Side-chain swaps in a nanobody against a UPF0235 protein

A methionine in a loop near the end of the chain marks this site on UPF0235 protein COU98_01365, a target from candidate-phylum bacteria. The binder is a nanobody of 126 residues. All structures and binding effects here are computed, not measured, and may be mistaken.

Target sequence: MRIFVTAKPDAKQEKIERIDENHFIVWVKEPPIKGKANQAIIKALADFFNLPKSAIQIISGFTSKQKTVEIKCFKMENK

Starting nanobody: QVQLVESGGGLVQAGDSLRLSCAASGRTYSLVVVGWFRQALGKEREFVAVIHLLLGSTYYTDSVKGRFTISRDNAKNTVYLQMNSLKPEDTAVYYCARLRQGSNHDYVNPEDYDYWGQGTQVTVSS

Here is the predicted structure of the unmutated complex.
Amino acid sequence: MRIFVTAKPDAKQEKIERIDENHFIVWVKEPPIKGKANQAIIKALADFFNLPKSAIQIISGFTSKQKTVEIKCFKMENK
Amino acid sequence: QVQLVESGGGLVQAGDSLRLSCAASGRTYSLVVVGWFRQALGKEREFVAVIHLLLGSTYYTDSVKGRFTISRDNAKNTVYLQMNSLKPEDTAVYYCARLRQGSNHDYVNPEDYDYWGQGTQVTVSS
């Protein structure tokens, strides 16, 4: 499943806002330097969706504020 | 900030069906994973079913597989538990709950849920 993310790095606080079914604005405190903001975006999305970080992958827009993110199929199971 | 209210419980005969509703209000955008739990008299609260509201993934405890179906209606902010072929062993108070946000929560563990409804009684007579 693919979603679109508008990244807001260097924010005062971490926040996620859902604009529509497939589009999210993600604020992170980290600067947009050497993947720091990207890693924070992945963690914020994983926490928001109750998924492991490995289920969240940026697939385009690595250096752009406009990103395409893939949410991998995740099977719920009892451990 | 999210409130959950269960409804649809009642007294039925073995073999009957019921549909429970879990109506959500408040800031429902934070409602990502919803579980149904039940508690029979003198027993601990036990997992029944769970749904991921974005992905549509579901999981059921073994004793209800093939009889119960969890589903959602996004327009109504409501999660359903359709219970078919009810048995006296299904008698319990049924609760819906939201899983805590975070990447490492156990979907079947009631302690990992942070907002609970007040429950609806389901009684199945033989």
């Amino acid at each position: 499943m693919r979603i679109f993310v508008t990244a807001k790095p260097d924010a005062k606080q971490e926040k996620i806002e859902r604009i529509d079914e497939n589009h999210f604005i993600v604020w992170v405190k980290e600067p947009p330097i050497k993947g720091k903001a990207n890693q924070a975006i992945i963690k914020a999305l994983a926490d928001f969706f109750n998924l492991p970080k490995s289920a969240i992958q940026i697939i385009s827009g690595f250096t752009s504020k406009q990103k395409t993110v893939e949410i991998k199929c995740f099977k719920m199971e009892n451990k | 900030q999210v409130q959950l209210v269960e409804s649809g419980g009642g007294l039925v005969q073995a073999g009957d069906s019921l549909r429970l509703s879990c109506a959500a209000s408040g800031r429902t955008y934070s409602l990502v994973v919803v579980g149904w739990f039940r508690q029979a008299l003198g027993k601990e609260r036990e997992f029944v079913a769970v749904i991921h509201l974005l992905l549509g993934s579901t999981y059921y405890t073994d004793s209800v597989k093939g009889r119960f179906t969890i589903s959602r209606d996004n327009a109504k902010n409501t999660v359903y538990l359709q219970m078919n072929s009810l048995k006296p062993e299904d008698t319990a108070v049924y609760y819906c709950a939201r899983l805590r946000q975070g990447s490492n929560h156990d979907y079947v563990n009631p302690e990992d849920y942070d907002y609970w409804g007040q429950g609806t009684q389901v009684t199945v007579s033989s």

Numbering runs sequentially along each chain, not by an antibody scheme. The nanobody's CDR2 and CDR3 meet that methionine, M76, and also reach the target's helical stretch A46 to F49 and the loop residue N50 beyond it. Each candidate makes its swaps in the reference, the best design up to that point, and is compared with it.

1. Q: How does V50T affect this binder compared with the reference? A: It probably matches the reference in predicted binding. Binder V50, in CDR2, rests against target M76, and the similarly shaped threonine does too. Binder V33, R100 and G102 lose contacts with target N50 at no evident cost. The swap is not kept.

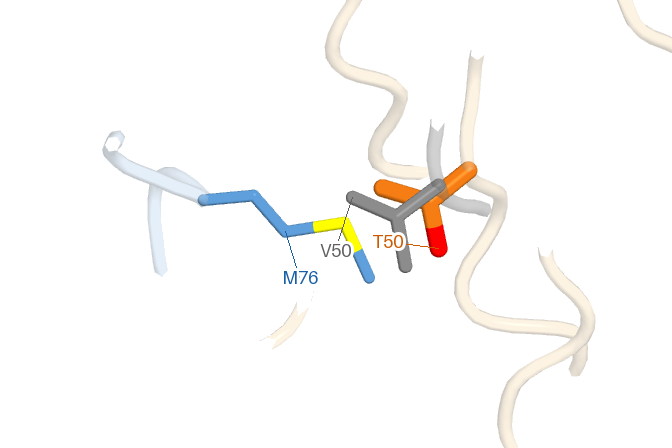
V50T beside target M76, with the old side chain gray, the new one orange and target residues blue. In every panel, a dashed line is a polar contact in that particular model; the text counts only contacts that most of the models share.

2. Q: True or false: I51F would boost predicted affinity. A: False; predicted affinity goes down. Binder I51, in CDR2, only grazes target M76, and with phenylalanine the complex cannot be modelled reliably. The larger ring may disturb the nanobody's own packing, though the contacts cannot show this. Isoleucine stays.

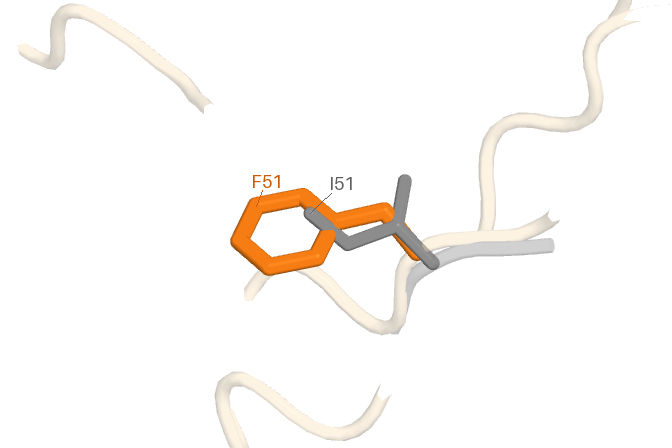
I51F, with no target residue near enough to be drawn.

3. Q: Suppose Y59T/G102Y is swapped in. Is that an upgrade for binding? A: No, the prediction is more of a wash. In CDR2, binder Y59 lies along target M76, E77 and N78, while the shorter threonine reaches only M76. In CDR3, Y102 keeps glycine's backbone hydrogen bond to target D47, loses the one to N50 and adds contact with F48. Gains and losses may cancel, and neither swap is kept.

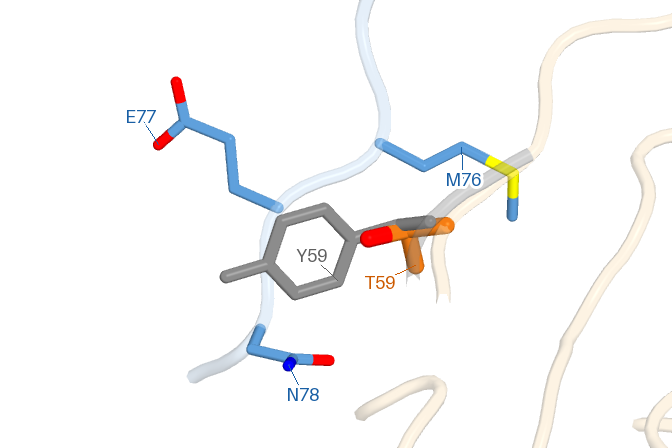
Y59T with target M76, E77 and N78.

4. Q: True or false: G102L/S103R would cost the binder some binding. A: False; binding is predicted to be retained. Binder L102 still hydrogen-bonds to target N50 through its backbone, but no longer to D47. R103 replaces serine's backbone bond to target D47 with a salt bridge, yet also approaches target K43. Repulsion between these positive charges may offset the attraction. The reference is unchanged.

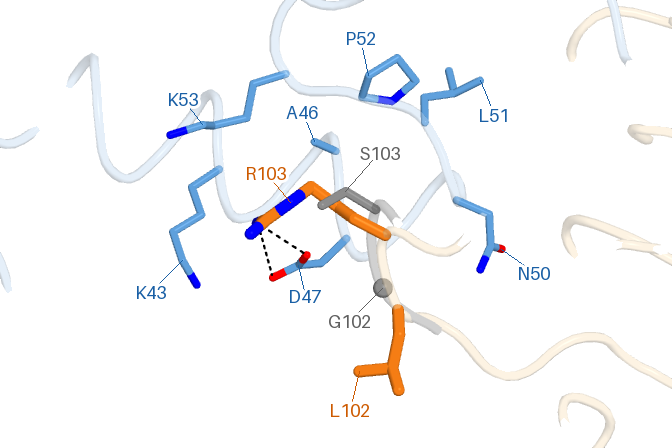
G102L/S103R with target K43, A46, D47 and N50.

5. Q: Consider G102L alone. Does it raise, lower or preserve binding? A: It preserves modelled binding. The backbone bond from binder 102 to target D47 again disappears while the one to N50 remains, so this reference seems able to spare it. The result also suggests that arginine added little in the previous candidate. Glycine stays.

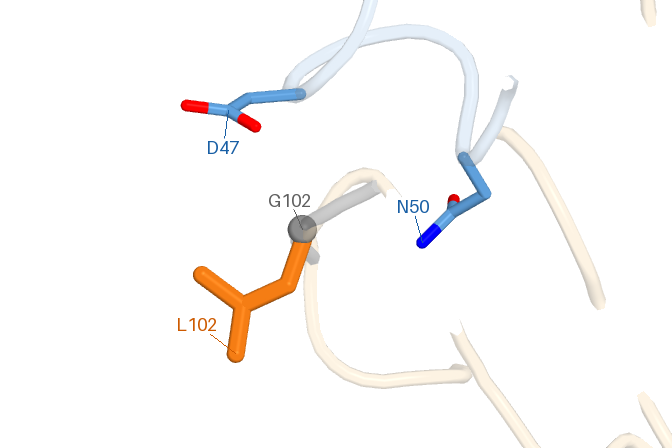
G102L with target D47 and N50.

6. Q: What happens to affinity when H52F/H105Y is introduced? A: Predicted affinity falls sharply. Binder H52, in CDR2, hydrogen-bonds to the backbone of target F49 and touches M76, whereas H105, in CDR3, only brushes target N50. The candidate yields no trustworthy arrangement of the complex. Losing the H52 bond is a plausible cause, but this pair cannot separate the swaps. Both are dropped.

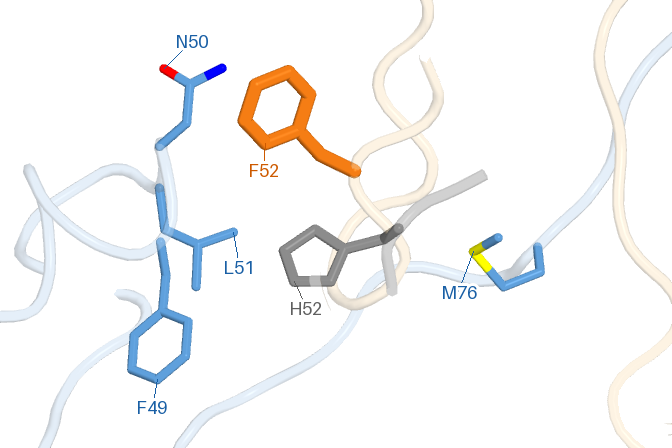
H52F with target F49, N50, L51 and M76.

7. Q: How does Y59I compare with the reference? A: It probably binds about as well, by prediction. Isoleucine at binder 59 covers the same target residues as tyrosine, M76, E77 and N78. Nonpolar bulk apparently serves here without a ring or hydroxyl. With no gain, the swap is set aside.

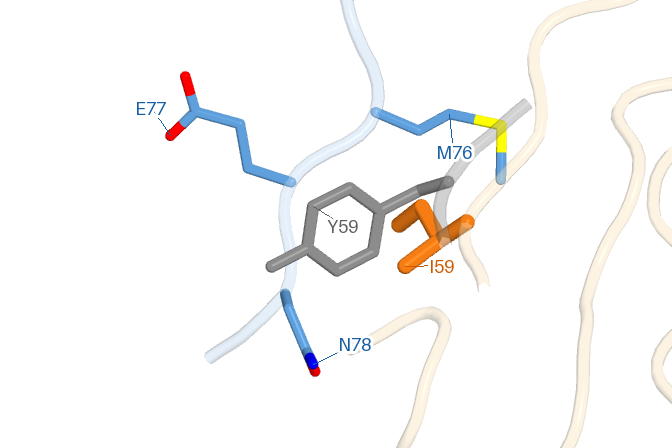
Y59I with target M76, E77 and N78.

8. Q: True or false: H52F alone would boost predicted affinity. A: False; predicted affinity drops steeply. Again the complex has no dependable placement, so this swap suffices to account for candidate 6. Phenylalanine is larger than histidine and lacks the ring nitrogens needed to hydrogen-bond with the target F49 backbone. Either difference could matter, and binder H52 stays.

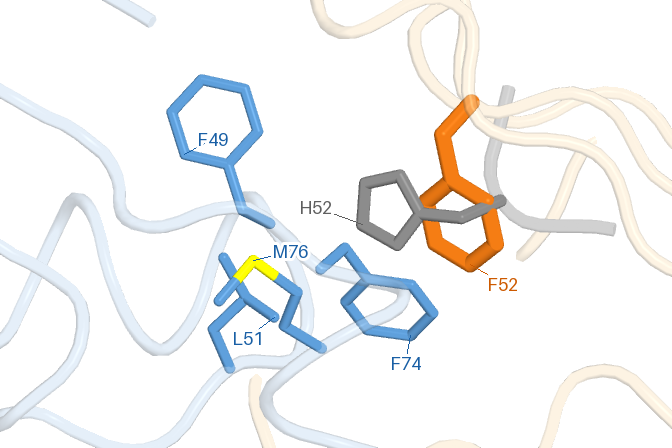
H52F with target F49, L51, F74 and M76.

9. Q: Would swapping in N104K be an upgrade for binding? A: Yes, a predicted upgrade. Binder N104, in CDR3, makes no lasting contact, but the longer, positive lysine forms a salt bridge with target D47. Nearby backbone bonds rearrange: binder S103 lets go of target D47 and takes over from G102 in bonding to N50. The charge pair is the likely source of the gain, and this candidate becomes the reference.

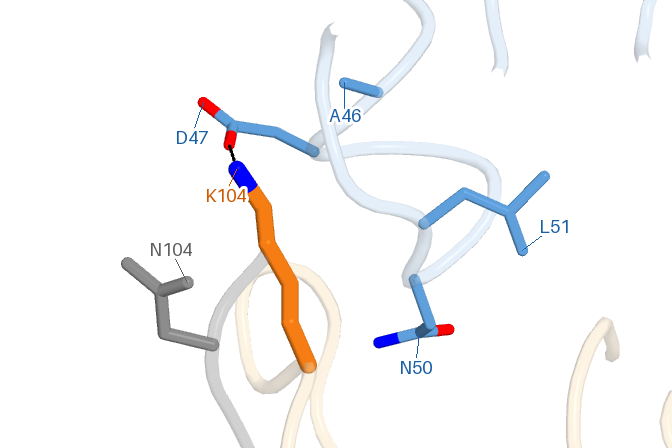
N104K with target A46, D47, N50 and L51.

10. Q: True or false: K104N/N109D would cost the binder some binding. A: True, predicted binding is lost. Restoring asparagine at binder 104 removes the salt bridge to target D47 and brings back the earlier backbone bonds. Binder 109, also in CDR3, has no persistent contact as either residue. Given candidate 9, the missing lysine probably explains the decline, though the aspartate's share is unknown. The reference keeps K104 and N109.

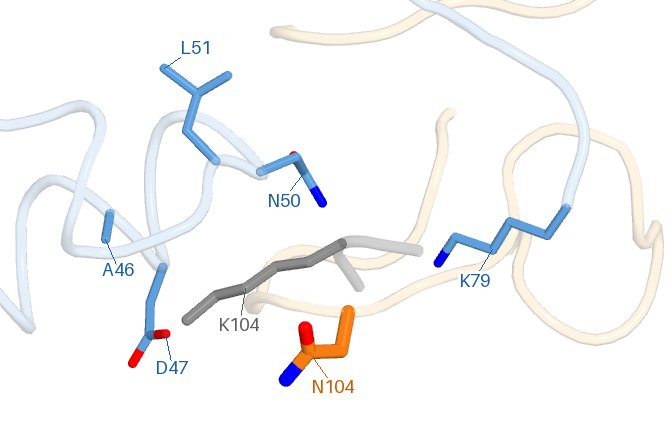
K104N with target A46, D47, N50 and L51.

11. Q: Does G102H raise, lower or preserve binding? A: It lowers predicted binding. Histidine touches target D47 but gives up glycine's backbone bond to it, and binder Q101 leaves target F48. Leucine shed the same bond harmlessly and tyrosine was tolerated, so neither that bond nor size is a full explanation. The loop may be less forgiving with K104 present. Glycine remains.

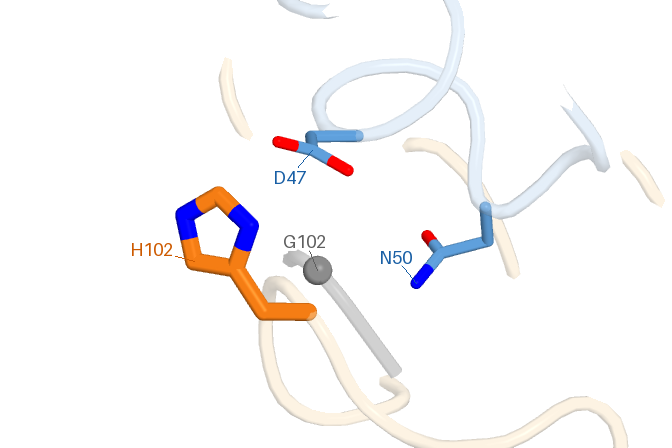
G102H with target D47 and N50.

12. Q: What happens to affinity when Y29I is introduced? A: Modelled affinity holds steady. Binder Y29, in CDR1, leans on R18 in a target strand. Isoleucine keeps that contact and adds target E17 and F48, but touching more residues need not mean a better fit. The swap is not carried forward.

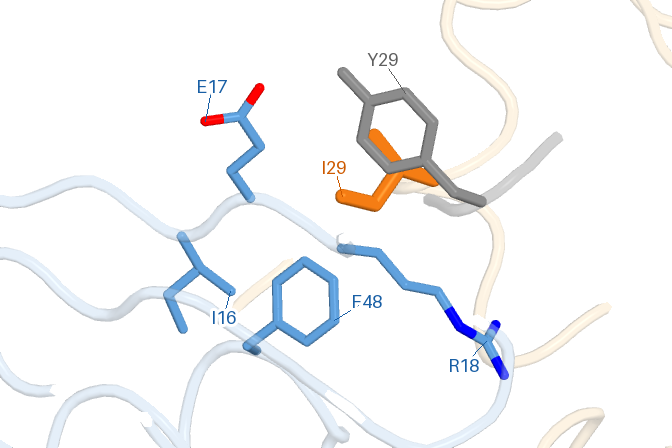
Y29I with target I16, E17, R18 and F48.

13. Q: How does Y107N fare against the reference? A: It is predicted to underperform by a wide margin. The ring of binder Y107, in CDR3, sits against target F74 and M76, while the small, polar asparagine merely skims M76 and E77. Binder Y29 and Q101 also lose their contacts with target R18 and F48. The ring probably covers a hydrophobic patch and steadies the wider interface, and it stays.

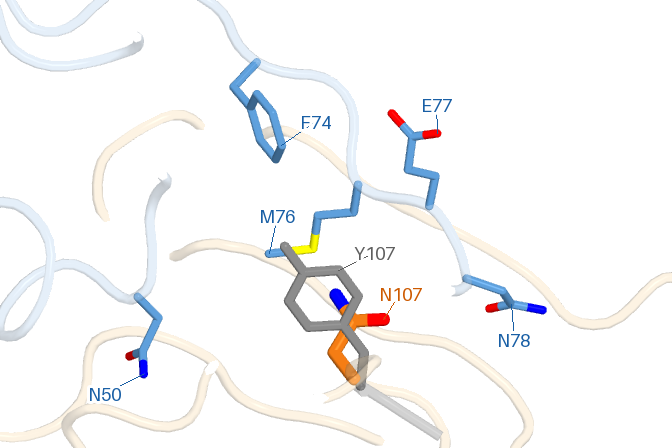
Y107N with target N50, F74, M76 and E77.

14. Q: True or false: S103I/D112N would boost predicted affinity. A: True, predicted affinity goes up. Binder I103 keeps serine's backbone bond to target N50, and position 112 holds no regular contact before or after. Binder Y107 gains target E77, while V33 loses M76. These shifts do not explain the gain, and neither of these CDR3 swaps can be credited alone. Both enter the reference.

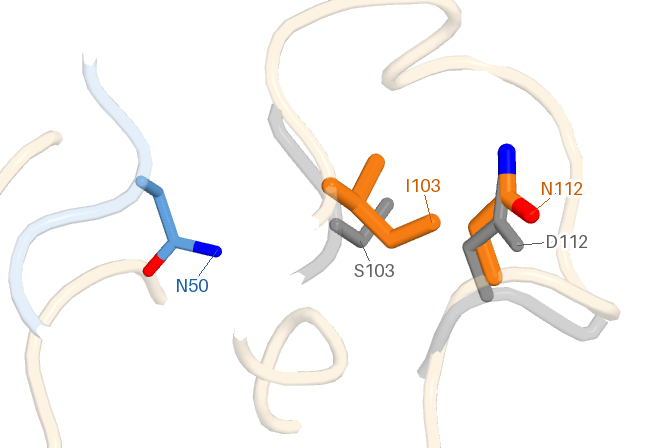
S103I/D112N with target N50.

15. Q: Suppose Y29L is swapped in. Is that an upgrade? A: Yes, binding is expected to improve. In this reference, binder Y29 touches target R18 and F48. Leucine gives up F48, lies against R18 and D20, and hydrogen-bonds to R18 through its own backbone. Since isoleucine brought no gain, leucine's particular shape may let the loop settle against the strand. This becomes the reference.

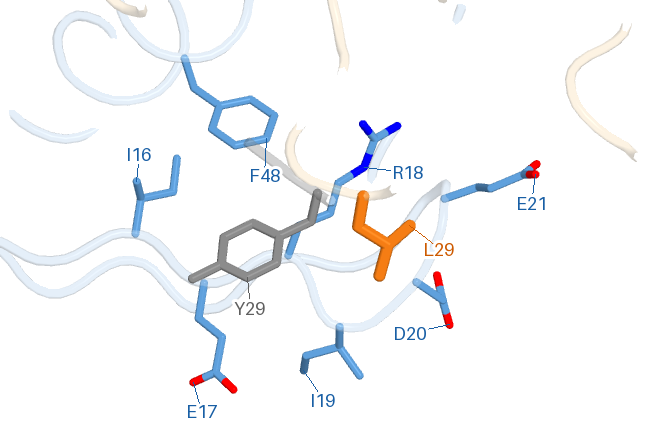
Y29L with target R18, I19, D20 and F48.

16. Q: True or false: K104P/Y107M would cost the binder some binding. A: True, modelled binding weakens. Binder K104 runs along target D47, N50 and L51 and forms the salt bridge, whereas proline touches only L51. M107 keeps tyrosine's contact with target M76 but loses E77. Earlier candidates make either swap a plausible cause, and both are discarded.

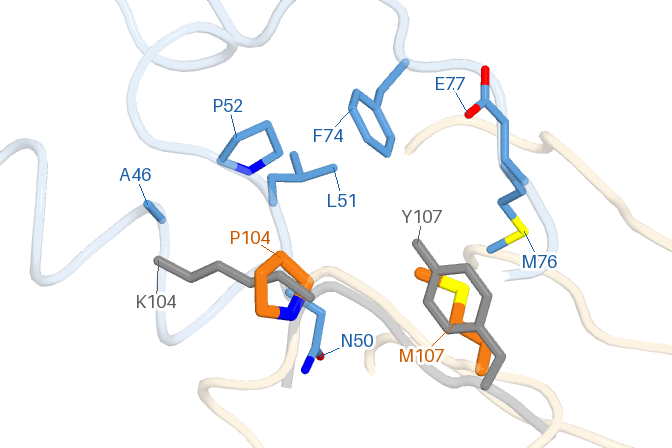
K104P/Y107M with target N50, L51, M76 and E77.

17. Q: Consider L29R. Does it raise, lower or preserve binding? A: The prediction is that it lowers it. Arginine hydrogen-bonds to the backbone of target R18 and I19, but leucine's backbone bond and its contact with D20 vanish, and binder Q101 parts from target F48. A flexible positive side chain beside target R18 may cost more than the new bonds return. Leucine stays.

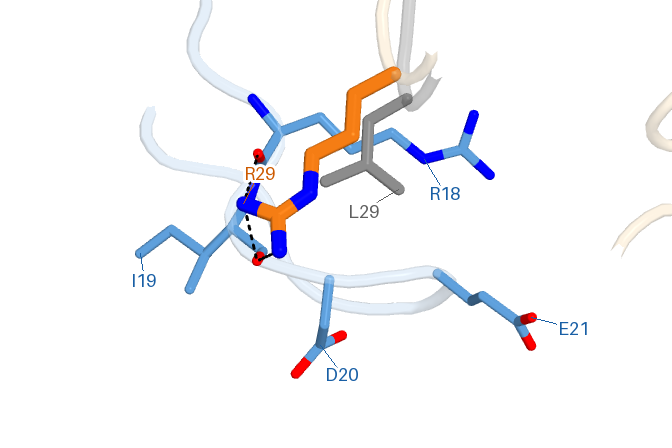
L29R with target R18, I19, D20 and E21.

18. Q: What happens to affinity when Y59Q is introduced? A: Predicted affinity falls. Binder Y59 now rests on target N78, and glutamine makes only glancing contact with E77 and N78. Isoleucine, and threonine in a pair, were tolerated in an earlier reference, so a flexible, polar amide may simply cover this loop less well. Tyrosine is retained.

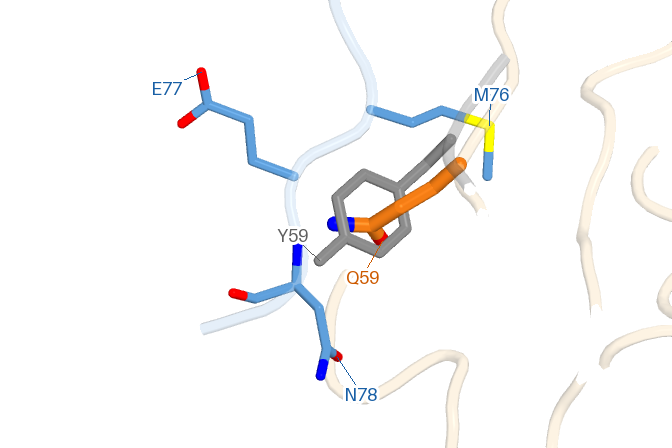
Y59Q with target M76, E77 and N78.

The best design overall is candidate 15, which carries Y29L/S103I/N104K/D112N. It is predicted to bind far better than the starting nanobody, and its interface is modelled with confidence.

Final nanobody: QVQLVESGGGLVQAGDSLRLSCAASGRTLSLVVVGWFRQALGKEREFVAVIHLLLGSTYYTDSVKGRFTISRDNAKNTVYLQMNSLKPEDTAVYYCARLRQGIKHDYVNPENYDYWGQGTQVTVSS

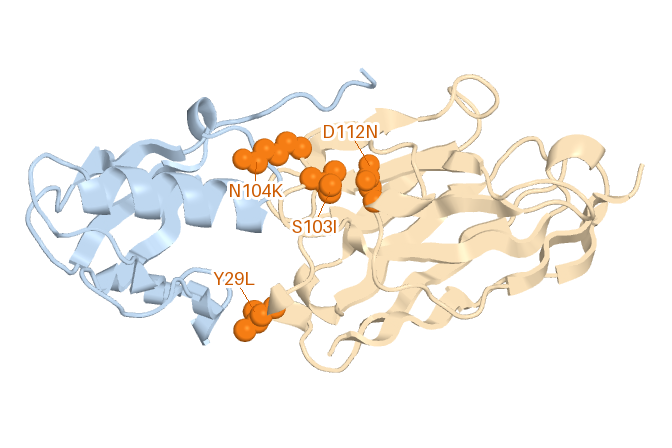
The whole final complex, with the target pale blue, the binder pale orange and the side chains that differ from the start as orange spheres.

The predictions favor a binder that keeps H52 hydrogen-bonded to the target F49 backbone and the Y107 ring against the loop around target M76. Single swaps at these positions bring the largest predicted losses. They also favor lysine at binder 104, paired with target D47, and leucine at 29, beside target R18 and D20. I103 and N112 are supported only together. Around these, binder V32, L54 and L55 cover nonpolar target residues including F48, F49 and L51, while the CDR3 backbone bonds to target D47 and N50.

The predictions allow valine or threonine at binder 50 and tyrosine or isoleucine at 59, with glycine the safest choice at 102. They argue against phenylalanine at binder 51 or 52, asparagine at 107, arginine at 29, glutamine at 59 and, with K104 present, histidine at 102. Placement of charge seems to matter too: lysine at 104 is predicted to help, while arginine at 103, which reaches target D47 but also nears K43, shows no benefit.